# Minibinder changes against a Metschnikowiaceae methyltransferase

A phenylalanine in a helix near the target's N-terminus stands out in a site that also offers serines, arginines, histidines and a tyrosine. The target is the DNA repair protein 6-O-methylguanine-DNA methyltransferase from Metschnikowiaceae, and the binder has 71 residues. All structures and shifts in binding described here are computed, and none has been checked by experiment.

Target sequence: MSLSDSTKAFHLAVYSAVLQIPHGKVCSYGHIAYLISRPQNSRLVGYSLKHSHHILPQLDTTIPNLPWWRVVQSSGNIAIRDGDDRQASLLRQEGVVVERMKVDLDEFGWFPSEIDLDL

Starting binder: SPNYVSDEEVERILRELMEGLAAGRDAEAARAFQELMEMMQDGQLSDSQEDAFMAVLDQLSEAELSMLLSQ

Predicted complex (target, then binder):
């Protein structure tokens, strides 16, 4: 198996944290990494979310609607990917204002000091 | 720890990943992939080494990534 138990635990922690972001709020990749006690791994958080459709089947879990779109850069900028409108579109559907591919973190940010990782 | 894996070691493992993918040696490629992921997860890669690994991952096809994750 190419994914170790520790790597699977990392991804599950990321997804557990992201599931807790309230509707209409955003968090940052770095803060998710902080919340799961892996502050050095913000790039891996981004990777985990970008490829969640490939990773989730390997985790023996069912998360039907992972809100990956609620995670943005610490500046509030949305990462540009193929069809960069998709994340902005999903955020706007939740009432989040997105202008020039940026979200105002003072208004829409959700940055708790800790979370419960048991779902 | 601030003691990163050497650039030579990271380059060797990246080469094993790329060569394994090109040759269809899936188990070898997956082993290299997992080793780099664990190094990155454990903080053993510098920023430039992480950039190099992420650049390789960004170039993979959906089929290659699916294979690496499923091994």
């Amino acid at each position: 198996m190419s994914l170790s138990d520790s790597t699977k635990a990392f991804h599950l922690a990321v997804y557990s944290a992201v599931l807790q972001i309230p509707h209409g709020k955003v968090c940052s990749y770095g803060h998710i990494a902080y919340l799961i006690s892996r502050p050095q791994n913000s790039r891996l958080v981004g990777y985990s979310l970008k490829h969640s459709h490939h990773i989730l089947p390997q985790l023996d879990t069912t998360i039907p609607n992972l809100p990956w779109w609620r995670v943005v850069q610490s500046s509030g900028n949305i990462a540009i990917r193929d069809g960069d409108d998709r994340q902005a579109s999903l955020l706007r559907q939740e009432g989040v204002v997105v202008e020039r591919m940026k979200v105002d973190l003072d208004e829409f940010g959700w940055f708790p000091s800790e979370i419960d990782l048991d779902l | 720890s601030p003691n990163y894996v050497s650039d030579e070691e990271v380059e060797r493992i990246l080469r094993e990943l790329m060569e394994g993918l090109a040759a269809g040696r899936d188990a070898e490629a997956a082993r290299a992939f997992q080793e780099l992921m664990e190094m990155m997860q454990d903080g053993q890669l510098s920023d430039s080494q992480e950039d190099a690994f992420m650049a390789v991952l960004d170039q993979l096809s959906e089929a290659e990534l699916s294979m690496l994750l499923s091994q």

The binder initially meets the target mainly through helices 2, 3 and 4. Every change is to the binder, and each mutant is compared with the working design, the best one so far.

## L68E

Computed binding goes down sharply with L68E, in helix 4. The original leucine makes a backbone hydrogen bond to target S2, whereas the mutant cannot be placed reliably on the target. Glutamate could make the same backbone bond, so that contact does not explain the loss.

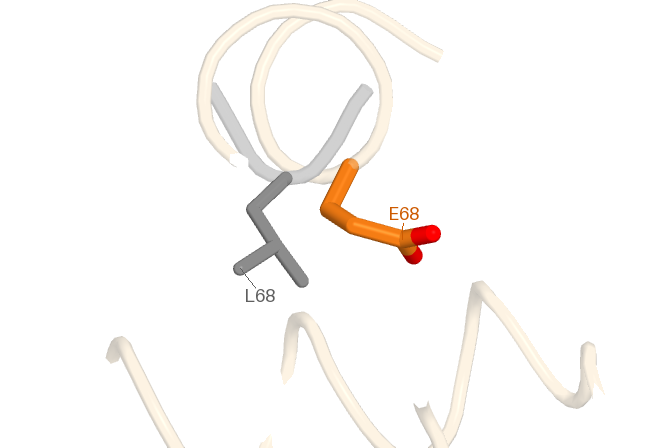
Binder L68E, with the old side chain gray and the new one orange; target residues, blue in other close-ups, are too distant to draw. Here and below, any dashes link polar atoms that lie close in one sampled model; the discussion ignores those that don't recur across predictions.

## A30V and G43Q

Together, A30V in helix 2 and G43Q in a loop are predicted to be deleterious. Valine gains a contact with target M1, and glutamine rests against target Q40, which glycine only grazed. Binder L69 gains a backbone hydrogen bond to target Q58, while binder Q41 loses one to target N41. These contacts give no clear cause, and neither change can be singled out.

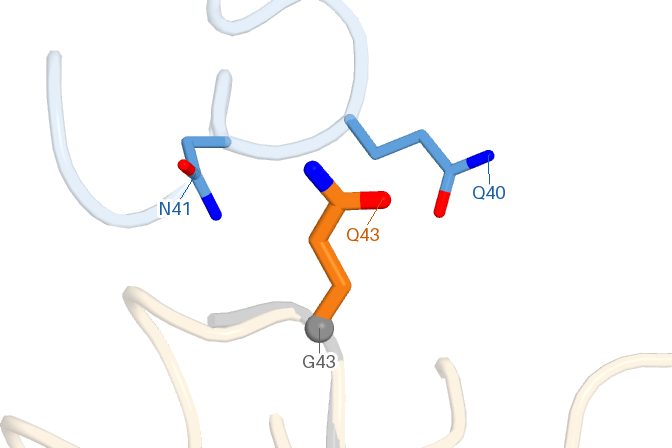
Binder G43Q beside target Q40 and N41.

## Q41T

Q41T, in helix 2, is predicted to be neutral. Glutamine hydrogen-bonds to target S6 and T7 and lies against target F10 and L44. Of these, threonine keeps only F10, and its backbone bonding moves from target Q40 and N41 to R38. New contacts elsewhere, including binder M54 with target R43, may offset the losses. Glutamine stays.

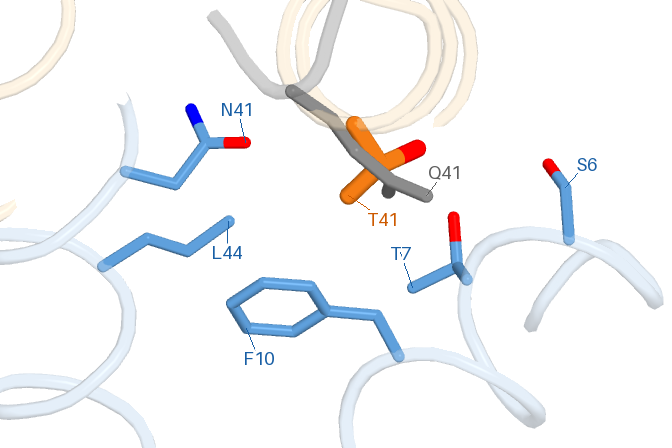
Binder Q41T among target S6, T7, F10, N41 and L44.

## Q34I and D47E

With Q34I in helix 2 and D47E in helix 3, the mutant is more likely to bind, by the model. Position 34 trades hydrogen bonds to target S4 and T7 for nonpolar contact with target L3. Position 47 loses its backbone hydrogen bond to target R43 and now only brushes it. Matching isoleucine to leucine is a plausible source of the gain, but neither change is tested alone. Both enter the working design.

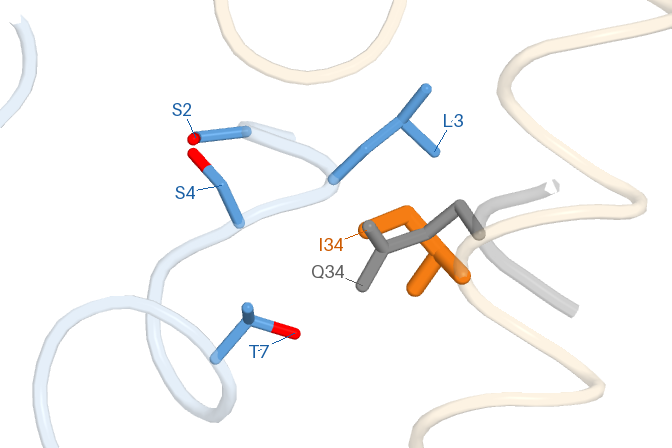
Binder Q34I near target S2, L3, S4 and T7.

## Q44K

Computed binding holds about level with Q44K. Neither residue at this loop position keeps in steady contact with the target, which probably explains why the added charge matters little. The change is not kept.

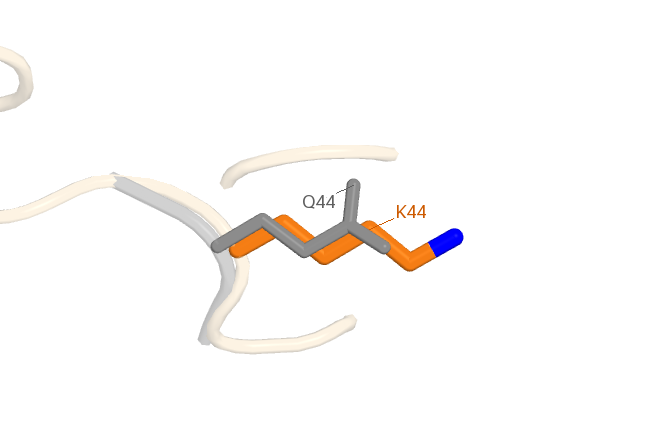
Binder Q44K, with no target residue near enough to show.

## Q41M

Q41M is predicted to be beneficial. Methionine replaces glutamine's hydrogen bond to target S6 with packing and keeps the contact with target F10. It also lies against target R38 and adds a backbone hydrogen bond there. Its flexible, nonpolar side chain likely suits both the aromatic ring and the arginine's hydrocarbon stem. The working design takes M41.

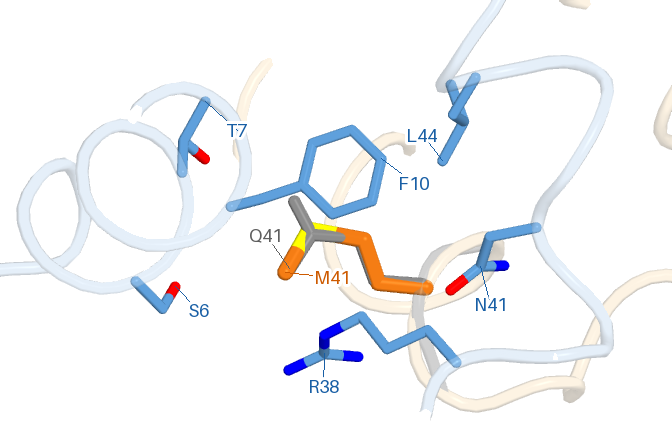
Binder Q41M with target S6, T7, F10, R38, N41 and L44.

## Q71H

At the binder's C-terminus, Q71H makes computed binding go down. Glutamine only skims target S4, while histidine forms a backbone-to-backbone hydrogen bond with target S2. However, binder M41 shifts from target S6 and R38 toward T7, and binder L69 leaves target Q58. Those losses may outweigh the new bond.

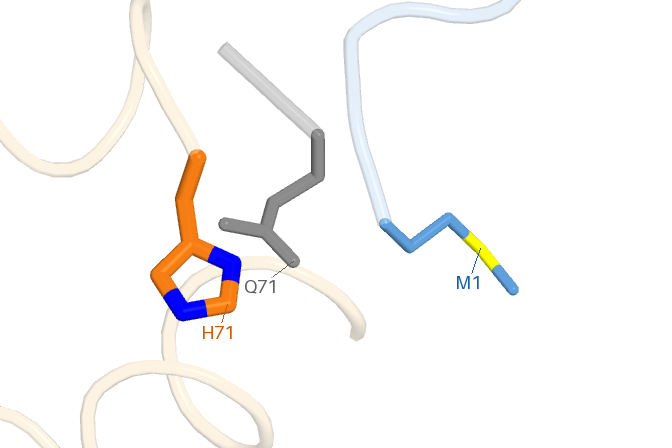
Binder Q71H next to target M1.

## M41A

The M41A mutant is far less likely to bind, by the model. Methionine spans target S6, F10 and R38, but with alanine no dependable bound arrangement emerges. A methyl group is presumably too short to fill that space.

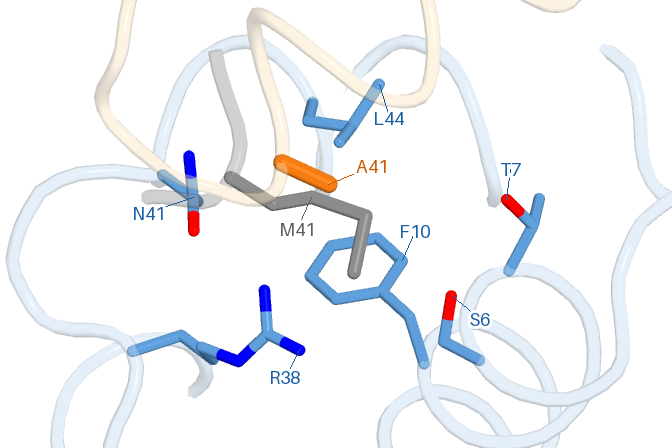
Binder M41A facing target S6, T7, F10, R38, N41 and L44.

## E38R and D42A

The helix 2 pair E38R and D42A leaves computed binding about the same. Position 38 loses its hydrogen bond to target S6, and position 42 remains at the fringe of target Q40. Neither acidic side chain appears essential, and the working design is unchanged.

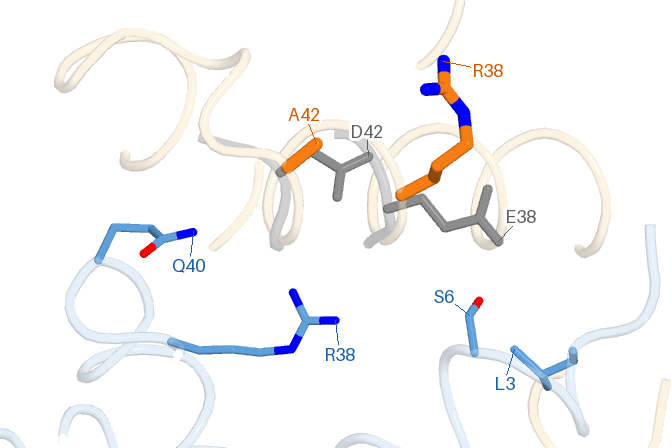
Binder E38R and D42A with target L3, S6, R38 and Q40.

## E38A and E62D

Combining E38A with E62D in helix 4 is predicted to be neutral. Alanine gives up the bond to target S6, while the shorter aspartate still reaches target H54. The salt bridge from binder D58 to target K50 also disappears, suggesting that it is dispensable. Neither change is carried forward.

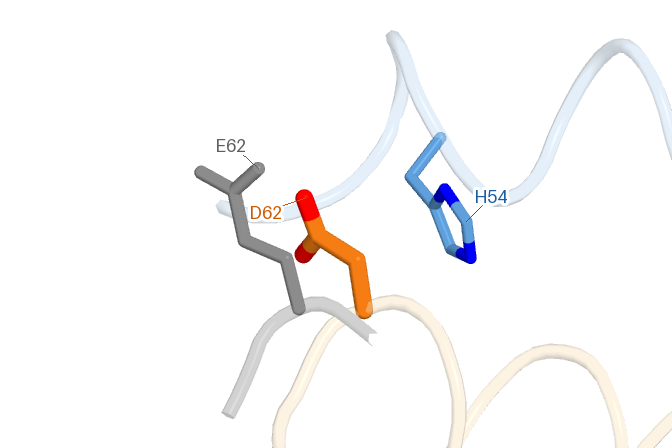
Binder E62D beside target H54.

## M41A and E50Q

Computed binding goes down steeply when M41A accompanies E50Q in helix 3. The working design has methionine against target F10 and a salt bridge from binder E50 to target R43, but the mutant's placement is uncertain. M41A alone causes a large predicted loss, so the effect of E50Q remains unknown.

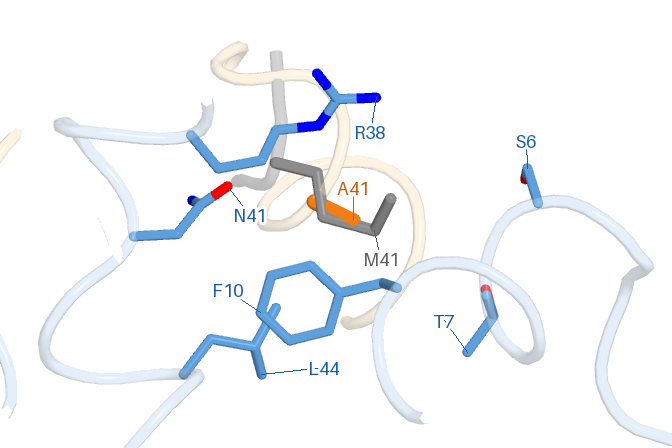
Binder M41A amid target S6, T7, F10, R38, N41 and L44.

## E50W

E50W is predicted to be strongly deleterious. Tryptophan lies against target R43 and Y47 but cannot form glutamate's salt bridge to R43. Binder M41 also loses its packing against target R38. Aromatic bulk seems a poor substitute for the charge pair, and may disturb the fit nearby.

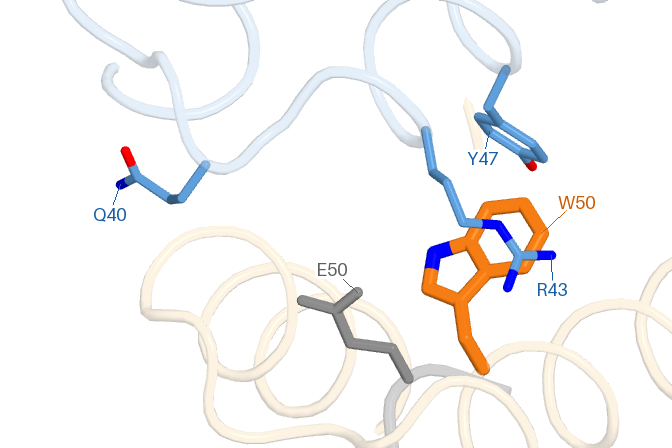
Binder E50W near target Q40, R43 and Y47.

## I34S and M41A

By the model, I34S with M41A leaves the design much less likely to bind. Serine loses isoleucine's contacts with target L3 and S4. Alanine loses target S6 and F10 and merely grazes R38, N41 and L44. Helix 2 thus sheds nonpolar packing, although the share due to I34S cannot be separated.

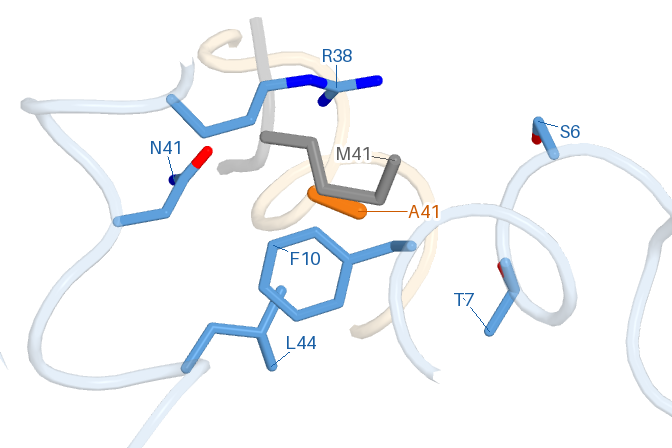
Binder M41A shown with target S6, T7, F10, R38, N41 and L44.

## L65Y

Computed binding goes up with L65Y, in helix 4. Leucine touches target H51, whereas tyrosine settles against target Y47 and I55 and hydrogen-bonds to target H11. A ring tipped with a hydroxyl probably suits this partly polar surface. Binder F33, L57 and S66 also gain contacts with target T7, Y47 and Q58, respectively. Y65 joins the working design.

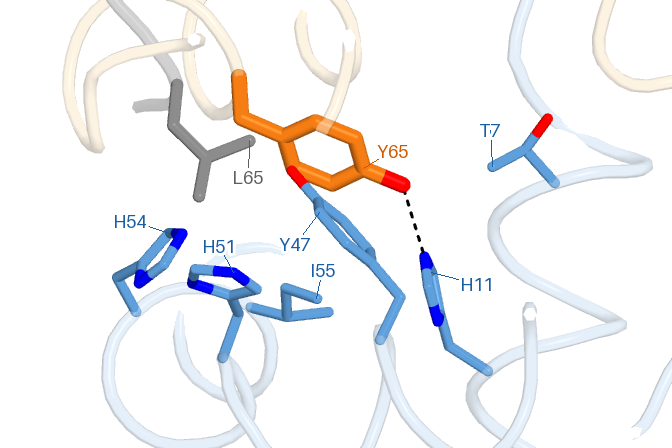
Binder L65Y among target T7, H11, Y47, H51, H54 and I55.

## M41A and S61A

Pairing M41A with the loop change S61A is predicted to be highly deleterious. Position 61 has no lasting target contact before or after. Position 41 loses its packing against target S6, F10 and R38, and the bridge from binder E50 to target R43 breaks. M41A is the likelier cause, given its effect alone.

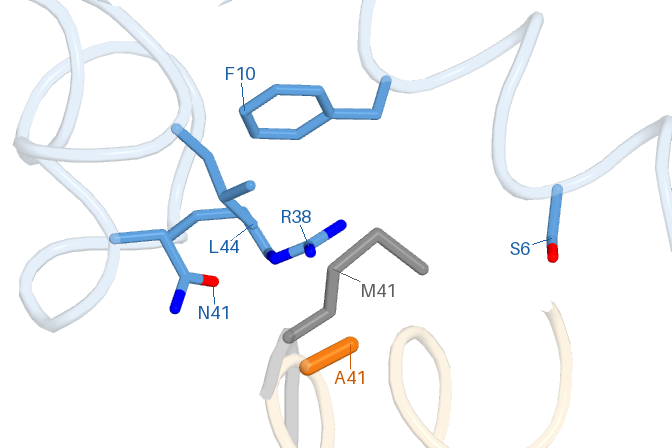
Binder M41A near target S6, F10, R38, N41 and L44.

## E38A and M41A

With E38A and M41A, computed binding goes far down. Position 38 loses its bond to target S6, and position 41 keeps only a backbone hydrogen bond to target R38. Binder E50 again loses its salt bridge. Since E38A is tolerated alongside E62D, the missing methionine probably accounts for most of the drop.

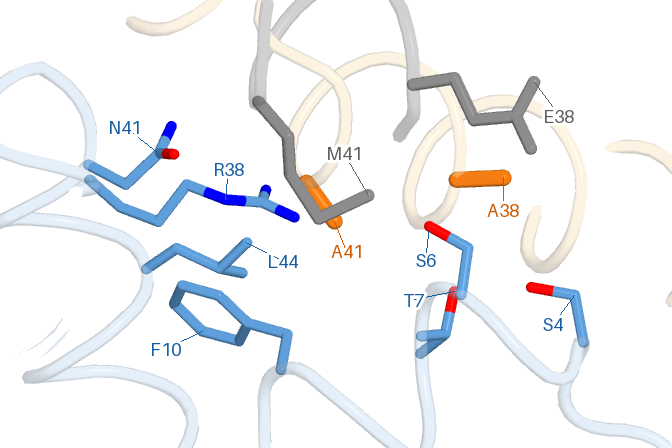
Binder M41A and E38A with target S4, S6, T7, F10, R38, N41 and L44.

## The resulting design and the target's preferences

The best design carries Q34I, Q41M, D47E and L65Y. By the model, it is far more likely to bind than the starting binder, and its predicted interface is confident.

Final binder: SPNYVSDEEVERILRELMEGLAAGRDAEAARAFIELMEMMMDGQLSESQEDAFMAVLDQLSEAEYSMLLSQ

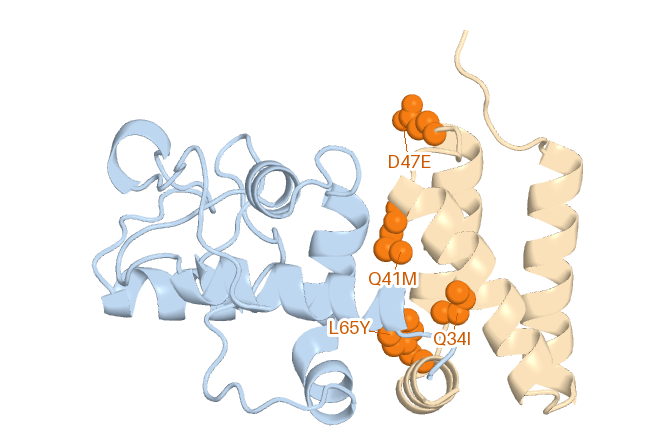
The final complex, with the target pale blue, the binder pale orange and side chains that differ from the start as orange spheres.

The predictions favor a side chain at binder position 41 that reaches target F10. Glutamine, threonine and methionine all do, and methionine, which also lies against target S6 and R38, fares best. At binder position 65 they favor tyrosine, which combines packing against target Y47 and I55 with a hydrogen bond to H11. Binder I34, a nonpolar partner for target L3, is favored together with binder E47. Acidic binder residues E50 and D51 pair with target R43, though D51 is never varied.

Binder positions 38, 42, 44 and 62 appear tolerant of the changes tried. The predictions argue most strongly against alanine at 41, tryptophan at 50 and glutamate at 68, and also against Q71H and the A30V and G43Q pair. Added contacts alone do not ensure a predicted gain, so the safer course is to preserve the packing around target F10 and the charge pairing at target R43.